# Substitutions in a minibinder against ElaA from Nevskiaceae

Target, the ElaA protein (possibly a single domain of it): MTDVVFRWYDWHALDADTLYGLLRLRADVFIVEQQCAYADIDGLDPRCLHLCGHDTDGNLLAYLRLLPPGVKVPQVAIGRLVVHPSARGGGLGRRAMREALMQCAERYPGQSVFLSGQAHLQRFYASLGFAPISAPYLEDGIPHIDMLRKTP

Starting minibinder, 90 residues: SEEEEAENAAKLAEFEALYEKFVANSEGATDDEISARIRTLAELSGSPLLKMIAEMMVKGIKEKGQPASTSLRQFFLAIKGYFMPDQYVV

Predicted structure:
Amino acid sequence: MTDVVFRWYDWHALDADTLYGLLRLRADVFIVEQQCAYADIDGLDPRCLHLCGHDTDGNLLAYLRLLPPGVKVPQVAIGRLVVHPSARGGGLGRRAMREALMQCAERYPGQSVFLSGQAHLQRFYASLGFAPISAPYLEDGIPHIDMLRKTP
Amino acid sequence: SEEEEAENAAKLAEFEALYEKFVANSEGATDDEISARIRTLAELSGSPLLKMIAEMMVKGIKEKGQPASTSLRQFFLAIKGYFMPDQYVV
């Protein structure tokens, strides 16, 4: 069983290898695997907090970014949740989301958390306390839905 | 549950077999034929959510020029995430 350690980076704490690794993971899954030609690097990464899950050999296995309130939407938001294909099935996506929700509660107490997620994952996000706040919509050919998790 | 995950994995294997058949027979397939294959996968799922997603994607093929073979692949990936989200969250 591979141990995975999650660590938060603000923009200026990212070294080149870590930044390259997370962008490569995003591109490999969101663009290459999903065959979706879109601007994954959208200009917002410098304004985000980045959560990286590495194994003991330093391989990046899970990632998401936290967008502070006002960066994309008025609420704090979570986006770019991705698990390396080799590590799927170990619950890393759920662990990453729980880390992000703890960080949201610590940094932005009392605030709701926003995400725009692929519509087929609604039950996954609902299990973490998110509820739909929009009708489904196409984004780059893939149906998405906006969801909000109210503070407990 | 372990039983629910085993049932979903068996369902996913059925979807994968059908998807591979569709991909193997994709040479010369029209957008309408590929759209029908997306709908077939959605019907097999029995999921109102996946059926709605399929219709949105077919509309994207017909009205927004989304590549049909890409949409079929993306829909199959959506099926994987729907049934086994802990394995295929993206």

Three binder helices covered the site. Helix 3 lay against target Ala119, His120, Gln122 and the stretch from Pro136 to Pro143. Helix 4 ran past target Glu33, Gln34 and Gln35 toward His120 and Arg123, while helix 5 met target Leu81, Gly89, Arg94 and Phe124.

All structures and effects on binding described here were computed, not measured. Each candidate was made from, and compared with, the working design, meaning the best one up to that point.

## Candidate 1: p.Ile53Lys

Binder Ile53, in helix 3, nestled against target Ala119, His120 and Pro143. Lysine here was predicted to impair binding severely. It kept only the Pro143 contact, and binder Met56, Met57 and Gln66 also lost contacts, although the C-terminal tail gained some. A charged amine was probably a poor replacement for a branched hydrocarbon in this largely nonpolar patch. Ile53 stayed.

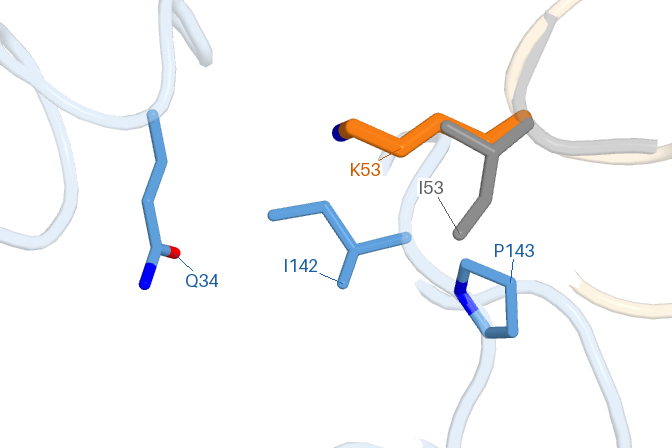
The p.Ile53Lys substitution near target Gln34, Ile142 and Pro143 (blue), with the old binder overlaid on the new pose, the old side chain gray and the new one orange. The close-ups each come from a single predicted structure, whose polar contacts are dashed; the text goes by what most predictions agree on, which may be fewer bonds.

## Candidate 2: p.Met57Phe

One turn along helix 3, binder Met57 rested on target Pro143. With phenylalanine, the modelled interaction was about as strong as before. The ring touched target Ile142 as well as Pro143, suggesting room for an aromatic group but little reward for it. Methionine was retained.

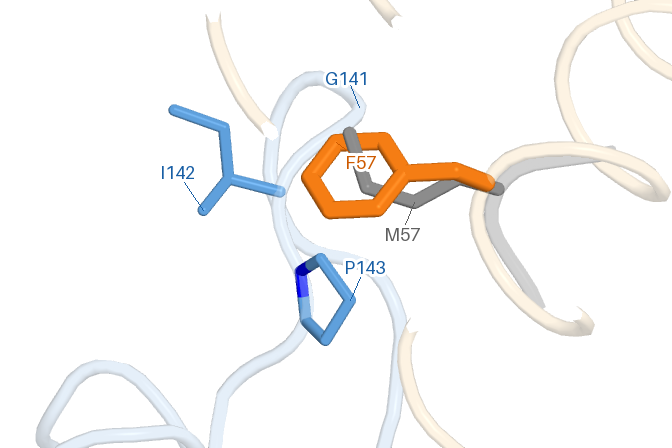
The p.Met57Phe substitution beside target Gly141, Ile142 and Pro143.

## Candidate 3: p.Met57Val

The same methionine on target Pro143 was next exchanged for valine, which was predicted to weaken binding and was dropped. Valine still touched Pro143, so the contacts alone did not explain the result. Being short and beta-branched, it may have filled the space less well than methionine or phenylalanine, or suited the helix less.

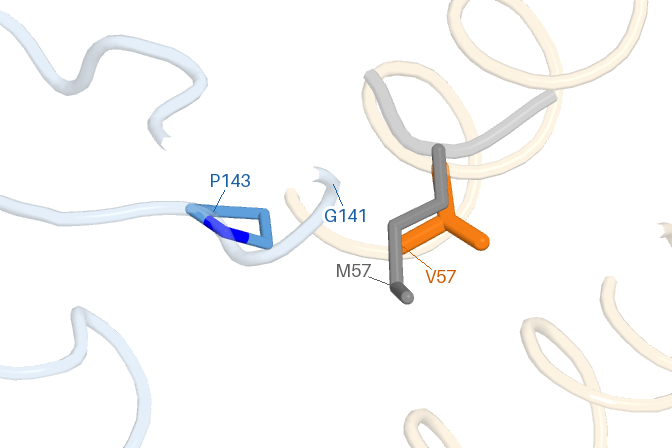
The p.Met57Val substitution with target Gly141 and Pro143.

## Candidate 4: p.Gln87Phe

Binder Gln87, in helix 5, lay against Gly89 in a target loop. Phenylalanine left predicted binding essentially unchanged and was not adopted. It also met Gly89, while binder Asp86 lost its salt bridge to target Arg94. This loop probably offered little opportunity to bury a ring.

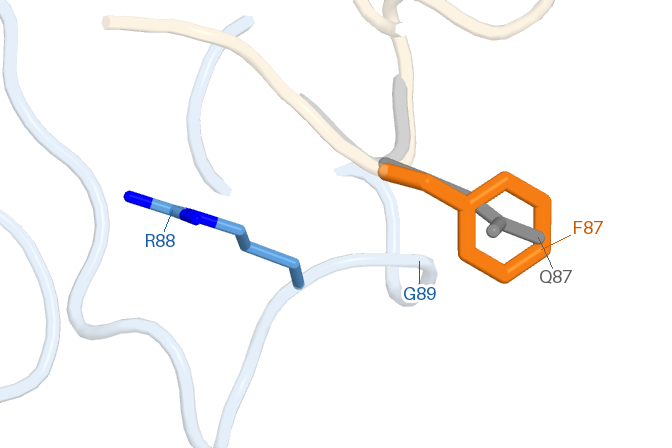
The p.Gln87Phe substitution beside target Arg88 and Gly89.

## Candidate 5: p.Tyr82Leu

Binder Tyr82, in helix 4, lay against target Arg123 and hydrogen-bonded to it through its own backbone. With leucine, the modelled interaction got much weaker. Both contacts disappeared and leucine only grazed target His120; a new salt bridge from binder Glu4 to Arg123 did not compensate. The broad ring had probably given the arginine a surface that leucine could not supply. Tyrosine stayed.

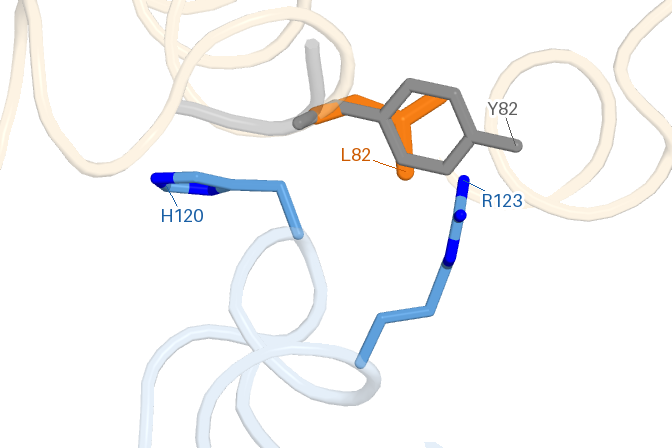
The p.Tyr82Leu substitution with target His120 and Arg123.

## Candidate 6: p.Met56Arg

In helix 3, binder Met56 spread across target Pro136, Tyr137, Leu138 and Pro143. The arginine candidate was about level by the score and was not carried forward. Arginine touched Pro143 and hydrogen-bonded to the backbone of Pro136. The tail's contacts also shifted, with the backbones of binder Tyr88 and Val89 bonding to target Arg88. Polar gains may have offset the lost packing.

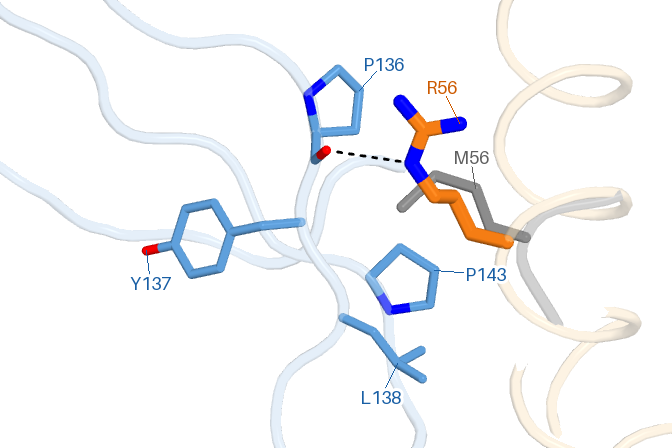
The p.Met56Arg substitution against target Pro136, Tyr137, Leu138 and Pro143.

## Candidate 7: p.Ala78Glu

Binder Ala78, in helix 4, sat against target His120. Glutamate was predicted to impair binding and was rejected. It touched more of the target, reaching Ala119, His120 and Pro143 and bonding to the His120 backbone, but binder Ile53 lost its contact with His120, and other helix 4 contacts changed. Crowding and partial burial of a carboxylate probably cost more than the additions returned.

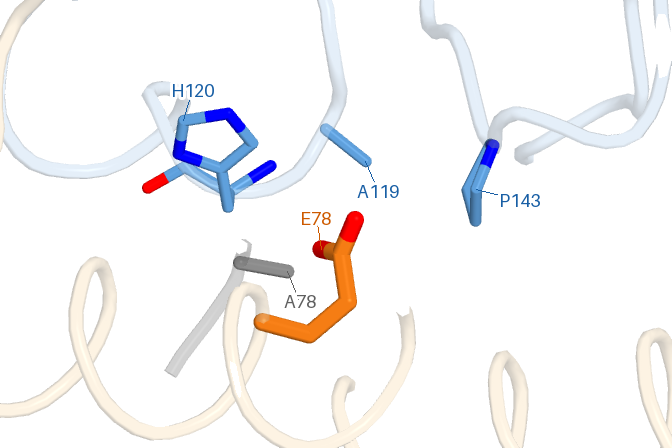
The p.Ala78Glu substitution among target Ala119, His120 and Pro143.

## Candidate 8: p.Gln87Trp

Binder Gln87, still against target Gly89, was changed to tryptophan. The modelled interaction got neither appreciably stronger nor weaker, so glutamine remained. Tryptophan leaned on target Arg88 and bonded to it through its own backbone. Gains here and nearby may have been cancelled by losses, including the bond from binder Tyr82 to target Arg123 and the salt bridge from binder Asp86 to target Arg94.

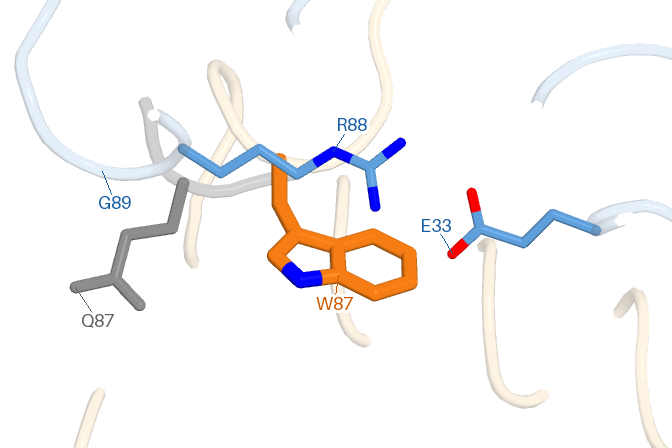
The p.Gln87Trp substitution with target Glu33, Arg88 and Gly89.

## Candidate 9: p.Gln87Lys

Lysine then replaced the same glutamine beside target Gly89. This was predicted to improve binding, and the candidate became the working design. Lys87 itself only brushed target Arg88 and Gly89. The backbones of binder Tyr88 and Val89 bonded to Arg88 and binder Val90 reached target Leu81, while some packing was lost elsewhere. The benefit may have come from a resettled tail, although the same gains accompanied the neutral p.Met56Arg, so that explanation was incomplete.

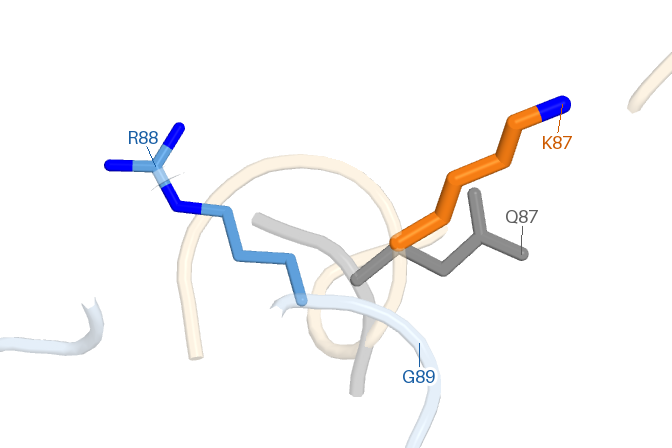
The p.Gln87Lys substitution beside target Arg88 and Gly89.

## Candidate 10: p.Ala78Asp

Binder Ala78, against target His120, was changed to aspartate. The candidate was far inferior by the score, and alanine stayed. Aspartate touched His120 and hydrogen-bonded to it, but binder Gln74 lost its bonds to the backbones of target Gln34 and Gln35, and binder Gln66 left target Gly141. As with glutamate, a new hydrogen bond apparently could not pay for placing a charge in a tight spot.

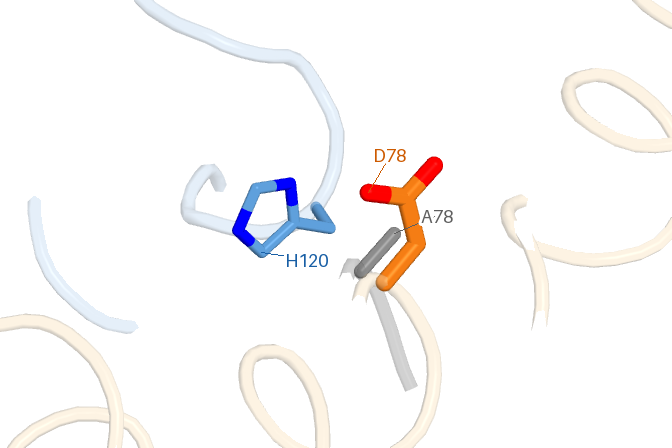
The p.Ala78Asp substitution next to target His120.

## Candidate 11: p.Arg73Tyr

Binder Arg73, in helix 4, hydrogen-bonded to the backbone of target Glu33 and lay along Gln35. Tyrosine was predicted to strengthen binding and joined Lys87 in the working design. It preserved both contacts, and binder Leu77 regained its contact with target Gln34. A rigid ring tipped with a hydroxyl may have made the same interactions while giving up less conformational freedom than arginine.

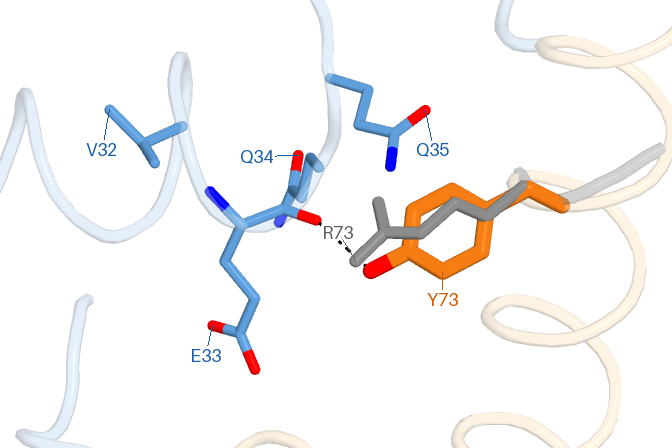
The p.Arg73Tyr substitution alongside target Val32, Glu33, Gln34 and Gln35.

## Candidate 12: p.Lys87Asp

Binder Lys87 made only glancing contact with target Arg88 and Gly89. With aspartate, the modelled interaction got weaker, so lysine was kept. Asp87 touched and hydrogen-bonded to both residues, but binder Asp86, Tyr88 and Val89 lost their backbone bonds to that loop. It seemed to engage the target at its neighbours' expense, despite a charge opposite to that of Arg88.

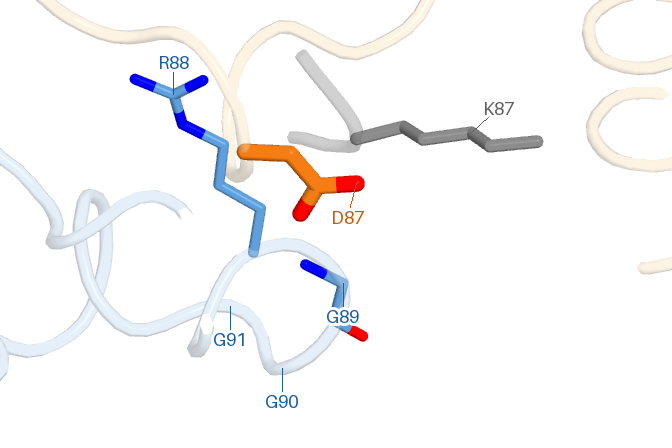
The p.Lys87Asp substitution with target Arg88, Gly89, Gly90 and Gly91.

## Candidate 13: p.Met52Arg

Binder Met52, in helix 3, touched target Pro136. Arginine was predicted to leave binding much as it was and was not taken up. It made the same contact, probably because its aliphatic stem could stand in for methionine while the charge stayed in solvent.

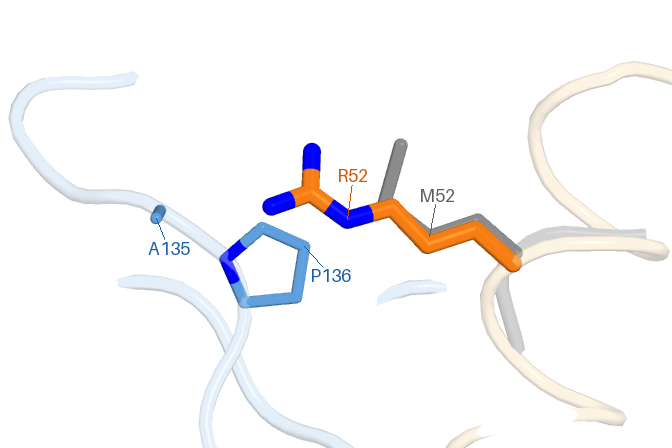
The p.Met52Arg substitution near target Ala135 and Pro136.

## Candidate 14: p.Asp86Glu

Binder Asp86, in helix 5, formed a salt bridge with target Arg94 and a backbone-to-backbone hydrogen bond with Gly89. Glutamate was roughly equivalent by the score. It kept both interactions and also touched target Phe124, suggesting that either length of acidic side chain could serve. Aspartate remained.

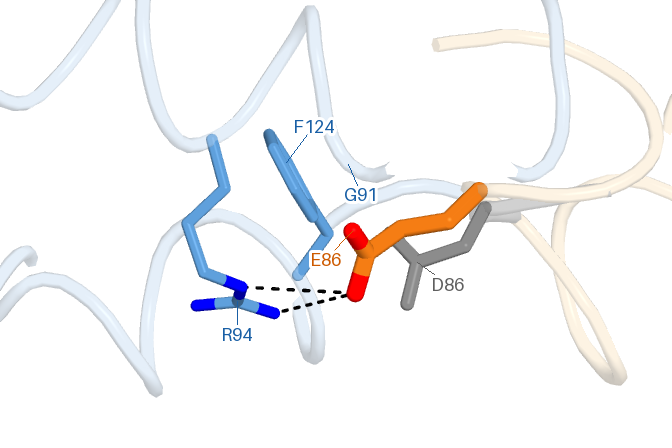
The p.Asp86Glu substitution with target Gly91, Arg94 and Phe124.

## Candidate 15: p.Tyr73Gln

Binder Tyr73 bonded to the backbone of target Glu33 and rested on Gln35. Glutamine was predicted to weaken binding and was discarded. It lost the hydrogen bond and scarcely reached Gln35, while binder Leu49 parted from target Gln122. Glutamine can donate a hydrogen bond, but was probably too short to span the gap that arginine and tyrosine both crossed.

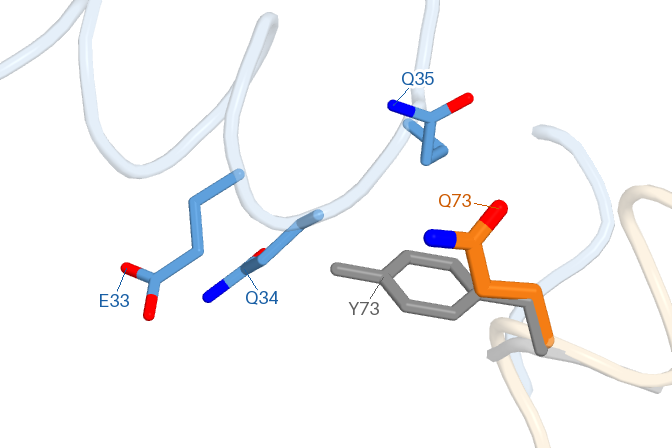
The p.Tyr73Gln substitution beside target Glu33, Gln34 and Gln35.

## The design with p.Arg73Tyr and p.Gln87Lys

The best design overall was candidate 11, carrying p.Arg73Tyr and p.Gln87Lys. It was far superior to the starting design by the score, and its interface was predicted with confidence.

Final sequence: SEEEEAENAAKLAEFEALYEKFVANSEGATDDEISARIRTLAELSGSPLLKMIAEMMVKGIKEKGQPASTSLYQFFLAIKGYFMPDKYVV

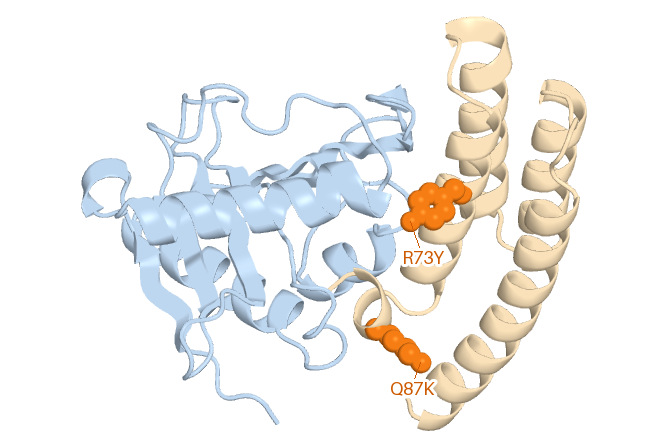
The final complex, with the target pale blue, the binder pale orange and the side chains from p.Arg73Tyr and p.Gln87Lys as orange spheres.

## What the predictions favored against ElaA

The predictions favored a nonpolar centre, with binder Ile53 against target Ala119, His120 and Pro143, and the small Ala78 beside His120. On helix 4 they favored tyrosine at binder position 82, against target Arg123, and at 73, reaching the backbone of target Glu33. Methionine or phenylalanine suited binder position 57, while 52 and 56 tolerated arginine and 86 accepted either acid. At 87 they favored lysine, which made little contact itself while its neighbours' backbones held target Arg88 and Gly89.

The binder changes they disfavored were lysine at 53, an acid at 78, aspartate in place of Lys87, and the shorter side chains tried at 57, 73 and 82. Extra contacts at one position were a poor guide to predicted binding when they placed a charge in the centre or cost neighbouring residues their hydrogen bonds.